Redesigning a minibinder against archaeal Rpo7

The target was DNA-directed RNA polymerase subunit Rpo7, from Archaea.

Target sequence: MINFIVHFYLYLYFYPYYRCVIIFKLITIKGKLEIPPFLFDQSKEVSARIILNEDYSGTISREYGFVIAVVDVLNVSTGQIIPGSANTFHEVEFTILAFKPTVSEVVEGEIVEIVDFGAFIRLGPLDGLVHVSQITDDYISYEQVGNRFIGKETGKILEVNDIVRAKVIAVSLGGGRSGKLGLSMRSPYLGKTDWIEDDIENYYEKKKTKEAKEAKEEVIEG

Starting minibinder sequence: SLFDGKNSDDPELLLKAILKLIKELIEEPQTEKSRETLKNLSRAKKILAKKFHKNPENRKIIEESIDALIIYAEKHEYAEAAIEAVEEVEKILQ

Predicted complex (target, then binder):
């Protein structure tokens, strides 16, 4: 039973489609909006979409992450006039497409750059950094000629265009103009796709060998 | 409206939202901001396209559509090919 639970957890953990999708979200926001007079020749829905895209698209916040775009405007209230302002005031409900990575999520991406201190992984609108100390448990050497990392004891190779699975270990999305993402591949069943496949295969070969040994012992006793 | 107002991380709904946005942005006058948005949407589409690997023909259509959209986002050329690529993927999602 314990081995089944651990085995099932490993399969869920390495099932890439479920983990990759977690970092993108559709988020519905309710808020307030002012429409200035130069947009009065448009419907309130069109005006709201213009303003909301200007205010939200490309922004980064702790609450929503990286806002890619406003997808839809669901509701715009009847405008209210407040003395002292030429603008009309509205309540709005709208949906955004956001990129919001969370610490401890396992994500998949492509190596787009390798430098001597680490590798950059493209996850979407933002890249993540895997520092050399977070790539694997092996000693890593940087091979400048091939622009790649090589594990001295394992012979593992990491290079540009490799598809990797990594865990998010640090997220800095608030208070700046750009987000910063820290990643790790140093845990079992993370890293380059080939490494993960080898880990899974080795697990099954070990299990198969144990079962054959137990079956052989049963025949000898009987 | 295409969406029901609930928060979601459903891959199919996310991909539909991405395709809707790409089509709308291609049909609008292009600005530096809209090109950057298209680039981000194309990268998101590439990541989500792996969800649709079950049918090799559908995978090929989705992957080829990514190339057309990247070219359009970077060069503002071949808008008709980019729209056709979006429409081919929309057919797969139905």

Every complex described here was modeled, so structures and binding outcomes alike are predictions rather than measurements.

The first variant changed binder Ala17 to Glu in helix 1, where the alanine rested against target Val71. Carrying this substitution, the modeled complex appeared far less stable than that of the template, meaning the best design so far. The variant could not be placed reliably on the target, plausibly because a longer, charged side chain suited this hydrophobic spot poorly.

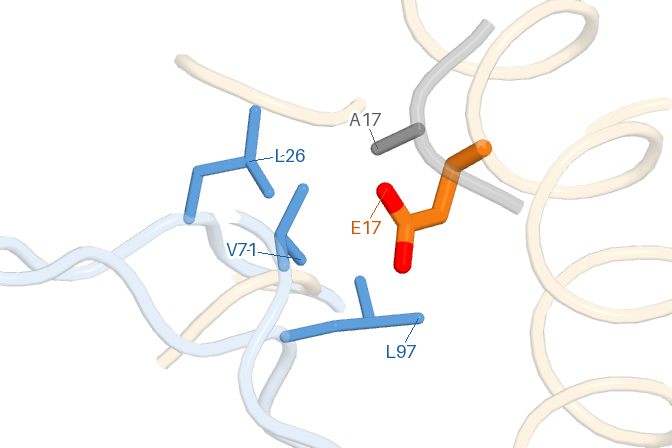
Binder Ala17 to Glu, overlaid on the template's pose, with the old side chain gray, the new one orange, and target Leu26, Val71 and Leu97 blue. Each close-up shows one of several predicted models, with close polar atoms joined by dashes; some don't hold up in repeat predictions, and the text doesn't count them.

Further along helix 1 came Lys20 to Leu and Glu24 to Gln. The lysine had hydrogen bonded to the backbone of target Val71 and sat near the like charge of target Arg49, with which the glutamate formed a salt bridge. For predicted binding, the pair was very harmful. No dependable arrangement emerged. Leucine cannot donate lysine's side-chain hydrogen bond, which may have mattered, but the two effects could not be separated.

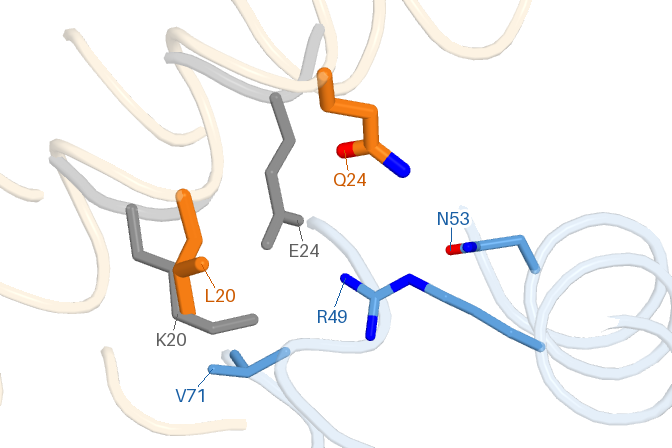
Binder Lys20 to Leu and Glu24 to Gln, overlaid on the template's pose beside target Arg49, Asn53 and Val71.

The next variant combined Leu2 to Ile, in the binder's opening loop, with Leu13 to Tyr in helix 1. Leu2 had grazed target Asp72, while Leu13 lay against target Leu26. Computationally, this binder bound much less favorably than the template, and its position was uncertain. The bulkier tyrosine may have crowded the contact with Leu26.

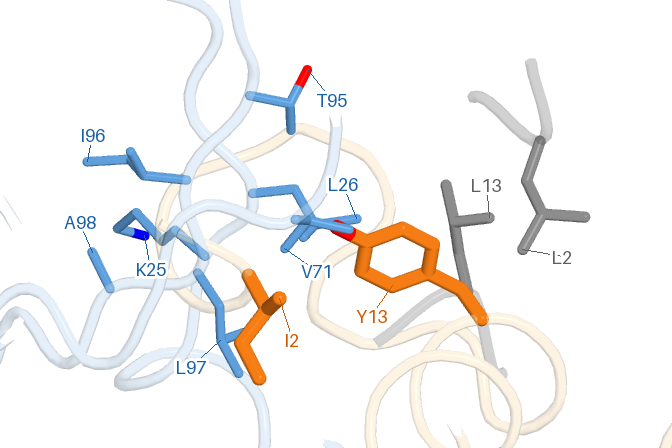
Binder Leu13 to Tyr and Leu2 to Ile, overlaid on the template's pose near target Leu26, Val71 and Leu97.

Lys6 to His and Ser8 to Val both fell in the opening loop. Lys6 had brushed target Leu26 and Thr28, and Ser8 shared a backbone-to-backbone hydrogen bond with Leu26, part of a target strand. The changes hurt predicted binding badly, leaving no trustworthy model of the contacts. Losing the serine hydroxyl might have unsettled the loop, though the histidine could equally have been responsible.

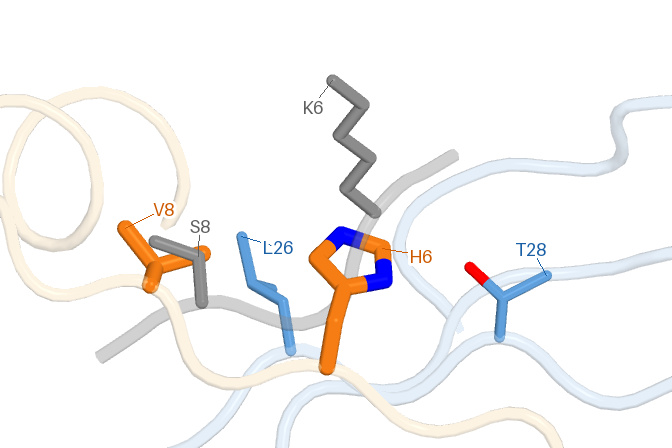
Binder Ser8 to Val and Lys6 to His, with target Leu26 and Thr28.

Phe3 to Tyr was then paired with Leu14 to Phe. From the loop, Phe3 had touched target Leu26 and Val71, while Leu14 in helix 1 nestled against target Phe24, Lys25 and Leu26. With both substitutions, the modeled complex appeared far less stable and had no well-defined geometry. Perhaps this largely hydrophobic surface could not accommodate the added hydroxyl or the larger side chain. The starting design remained the template.

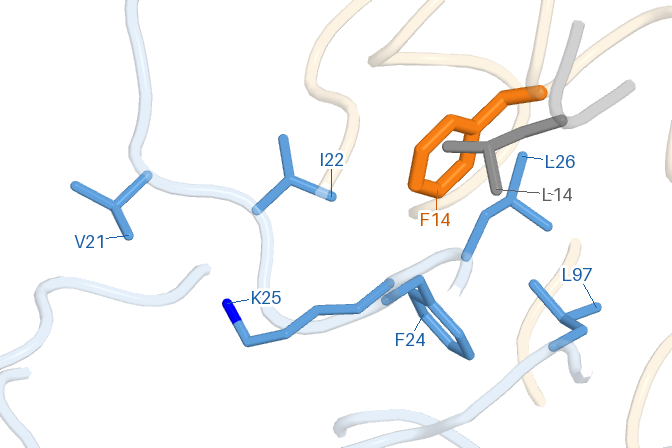
Binder Leu14 to Phe, with target residues including Phe24, Lys25 and Leu26.

Another variant joined Ser8 to Thr with Lys51 to Gln in helix 2. Ser8 had made its backbone bond to target Leu26, and Lys51 leaned on target Tyr17. For predicted binding, the combination was highly beneficial. Thr8 kept the backbone bond and also packed against Leu26, presumably through its extra methyl group. Gln51 hydrogen bonded to the backbone of target Val21 and touched Ile22 and Phe24. Elsewhere, binder Lys20, Glu28 and Glu36 gained salt bridges to target Asp72, Arg49 and Arg177, respectively. Either substitution could have driven the gain, and both entered the template.

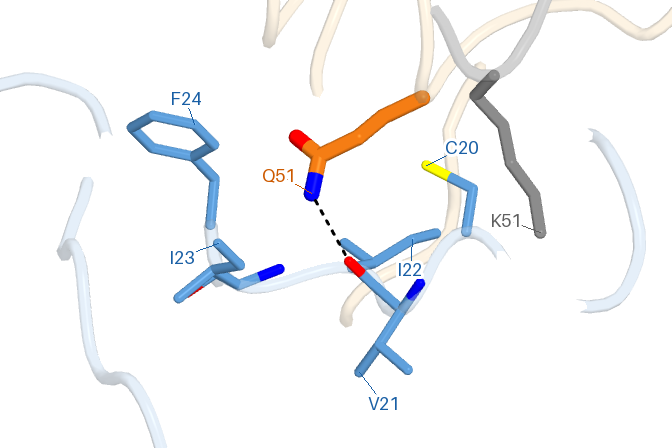
Binder Lys51 to Gln near target Val21, Ile22 and Phe24, with the old binder overlaid on the new pose.

Next came Gly5 to Val and Gln51 to Arg. The loop glycine's backbone had bonded to target Thr28, while Gln51 engaged target Val21, Ile22 and Phe24. Computationally, this variant bound less favorably than the template. Val5 kept the bond and reached target Leu26, but Arg51 retained only the Ile22 contact, and binder Asn7 lost its bond to Thr28. A neutral amide may have suited position 51 better than a long, positive side chain.

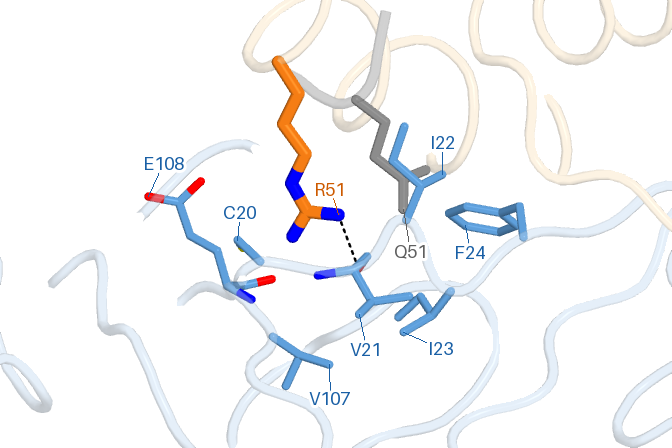
Binder Gln51 to Arg, with target residues including Val21, Ile22 and Phe24.

Ser1 to Ala and Glu28 to Met altered two binder loops. Ser1 had hydrogen bonded to target Asp72, and Glu28 had paired with target Arg49. These changes hurt predicted binding. Ala1 only skimmed Asp72 and Met28 found no lasting partner, suggesting that polar contacts had been given up for little packing in return.

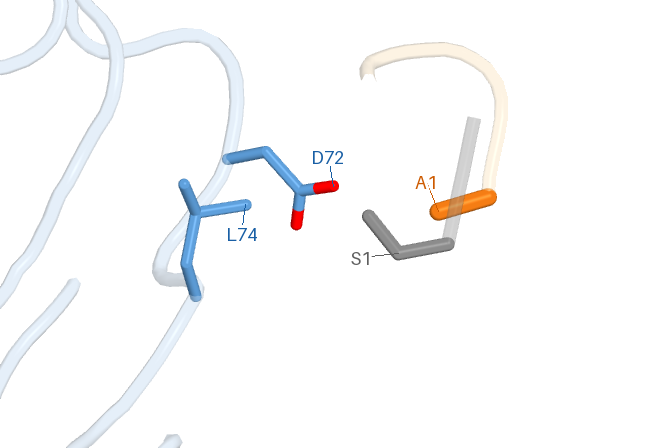
Binder Ser1 to Ala, with target Asp72 and Leu74.

Lys54 to Arg was tried alone, at a binder loop position without consistent target contact. Carrying it, the modeled complex appeared far less stable than the template's. Arg54 did not engage the target either. The salt bridges from binder Lys20, Glu28 and Glu36 disappeared, but the local contacts did not explain why.

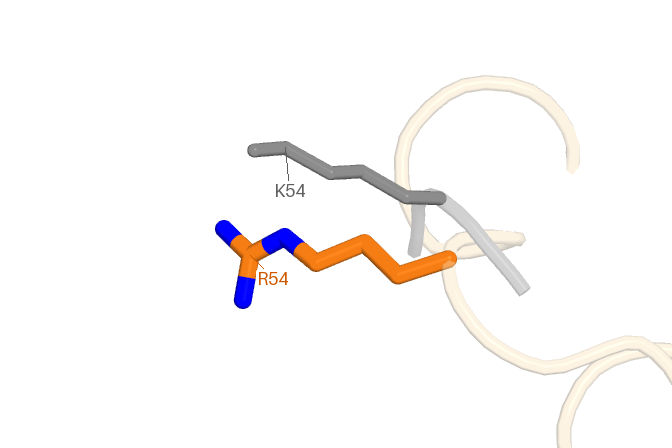
Binder Lys54 to Arg, with the old binder overlaid on the new pose and no target residue near enough to draw.

Leu13 to Pro in helix 1 came with Ala44 to Val in helix 2. In this template Leu13 only brushed target Leu26, while Ala44 sat against target Phe24 and Gly124. For predicted binding, the pair was very harmful. The binder shifted, Val44 kept only the Phe24 contact, and binder Phe3 left target Leu26 and Val71. Pro13 still grazed Leu26 but may have distorted its helix, or valine may have been too bulky.

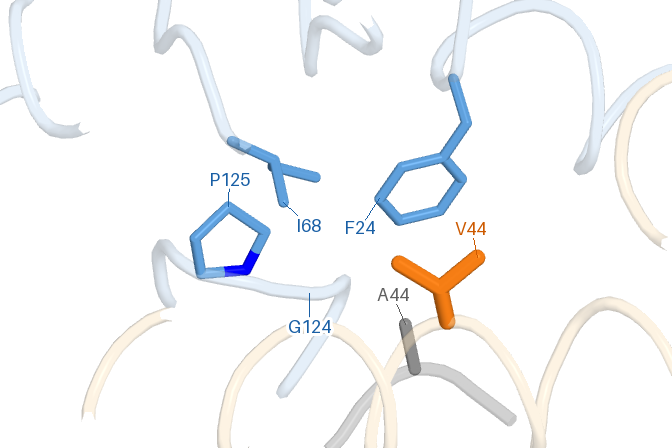
Binder Ala44 to Val, with target Phe24, Ile68, Gly124 and Pro125.

Asn40 to His changed a helix 2 residue that touched target Phe66 and Pro125. Computationally, this binder bound much less favorably than the template. His40 kept both contacts and added target Ile68, yet binder Lys20 and Glu28 lost their salt bridges. Fitting the ring in may have cost more across the interface than it gained locally.

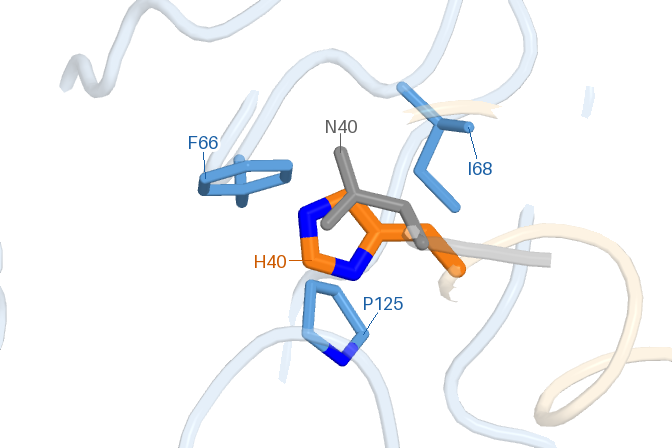
Binder Asn40 to His, with target Phe66, Ile68 and Pro125.

Also in helix 2 were Arg43 to Pro and Leu48 to Ser. Arg43 had lain against target Arg122 despite their like charges, bonded to the backbone of target Pro125 and formed a salt bridge with target Asp127. Leu48 had covered target Phe24. The changes hurt predicted binding severely. Neither new residue held a contact, and the binder moved. Proline probably disrupted the helix, while serine offered little to an aromatic ring.

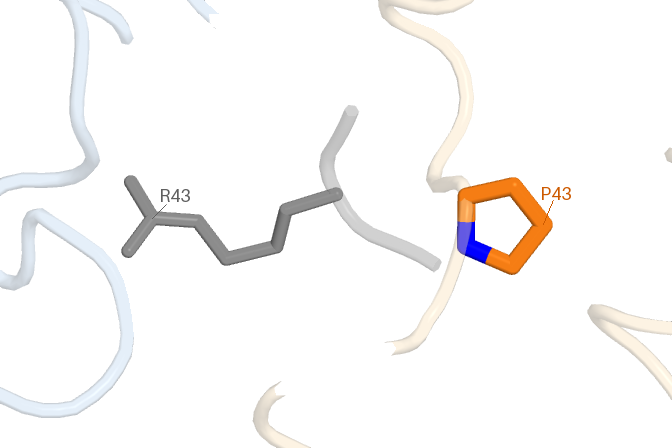
Binder Arg43 to Pro, with the old binder overlaid on the new pose and no target residue within drawing range.

The template, still carrying just the Thr8 and Gln51 substitutions, then received Asp4 to Lys and Lys50 to Arg. Asp4, in the opening loop, had no regular target partner, while Lys50 in helix 2 formed a salt bridge with target Glu108. With this pair, the modeled complex appeared more stable. Lys4 stayed unengaged, but Arg50 kept the bridge and also reached target Ile163. Arginine's broader end group may have helped, although the charge reversal at position 4 could have contributed. Both were carried forward.

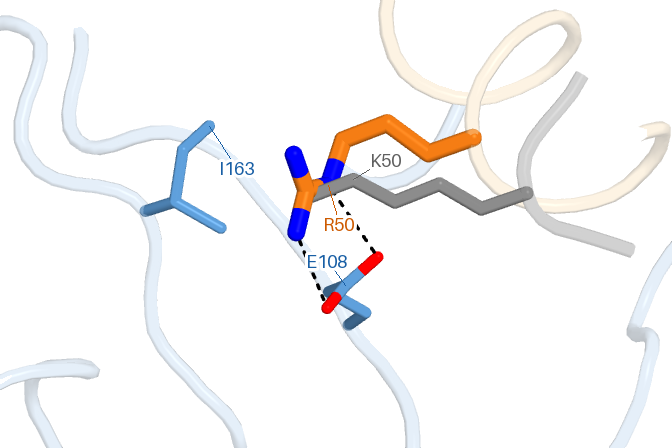
Binder Lys50 to Arg, with target Glu108 and Ile163.

Glu24 to Ile replaced the helix 1 glutamate that both packed against target Arg49 and paired with its charge. For predicted binding, this was beneficial. Ile24 kept the packing without the salt bridge. Binder Leu21 gained contact with target Leu97 and binder Lys33 bridged to target Glu54, although Ser1 lost its bond to target Asp72. Arginine has a hydrocarbon stem, and isoleucine plausibly fitted well against it. Ile24 joined the template.

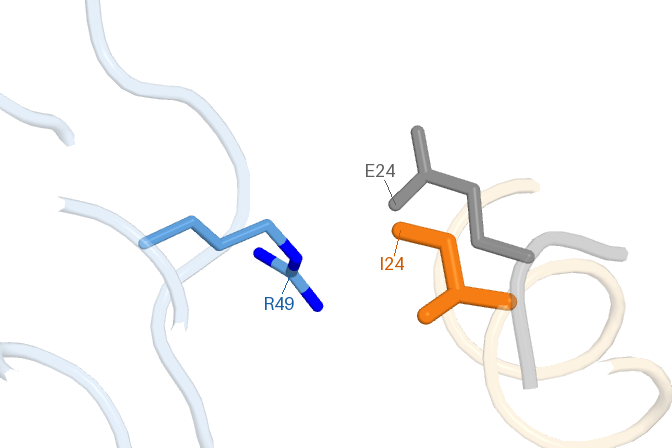
Binder Glu24 to Ile, with target Arg49.

Ile24 to Gln was then combined with Glu28 to Leu. Ile24 had rested on target Arg49, while Glu28 by now had no persistent contact. Computationally, this variant bound far less favorably than the template. Gln24 scarcely reached Arg49, Leu28 found no partner, and binder Leu21 lost target Leu97. Poorer packing at position 24 was a plausible cause, though glutamine was never tested there alone.

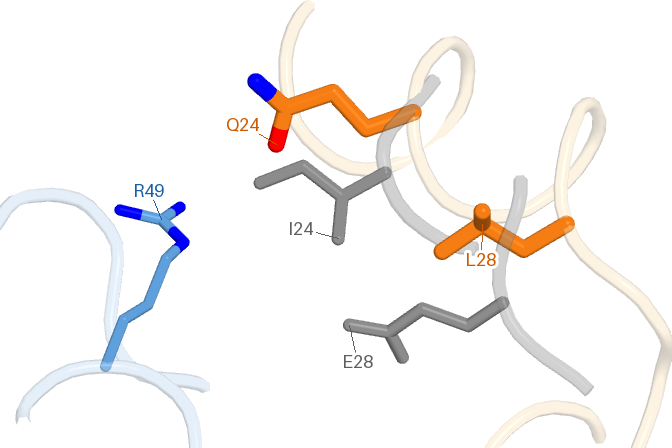
Binder Ile24 to Gln and Glu28 to Leu, with target Arg49.

The best design overall carried Asp4 to Lys, Ser8 to Thr, Glu24 to Ile, Lys50 to Arg and Lys51 to Gln. It was predicted to bind far better than the starting design, with a confidently modeled interface.

Final sequence: SLFKGKNTDDPELLLKAILKLIKILIEEPQTEKSRETLKNLSRAKKILARQFHKNPENRKIIEESIDALIIYAEKHEYAEAAIEAVEEVEKILQ

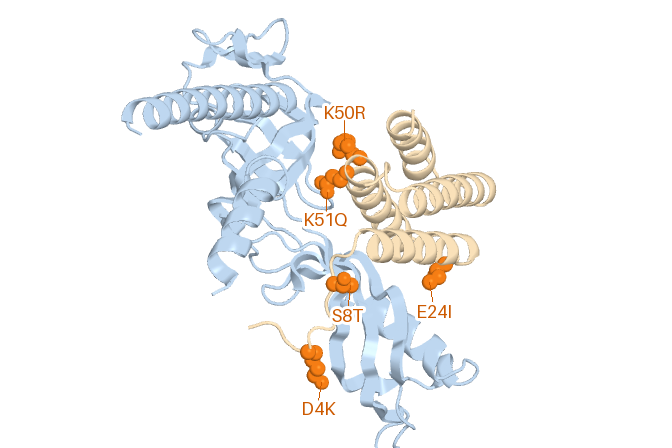
The final complex, with the target pale blue, the binder pale orange and the substituted side chains as orange spheres.

The predictions favored a close hydrophobic fit to the target's strands. Binder Leu14, Ala17 and Leu21 covered the surface around target Phe24, Leu26, Val71 and Leu97. Binder Leu41 met target Ile68, and Ala44, Ile47 and Leu48 gathered around target Phe24. Beside target Arg49, isoleucine at binder position 24 was preferred to a salt-bridging glutamate.

Around this core, the models favored binder Asn7 and Thr8 bonding to the target's backbone, a compact Asn40, and Arg43 near target Gly124. Positive side chains at binder positions 20, 33 and 46 matched target Asp72, Glu54 and Glu110. Thr8, Arg50 and Gln51 were each favored as half of a pair, so their individual value remained uncertain.

The predictions argued against glutamate at binder position 17, histidine at 40 and, for unclear reasons, arginine at 54. Paired substitutions also cautioned against prolines within the helices, bulkier residues in the packed core, and giving up leucine at position 48.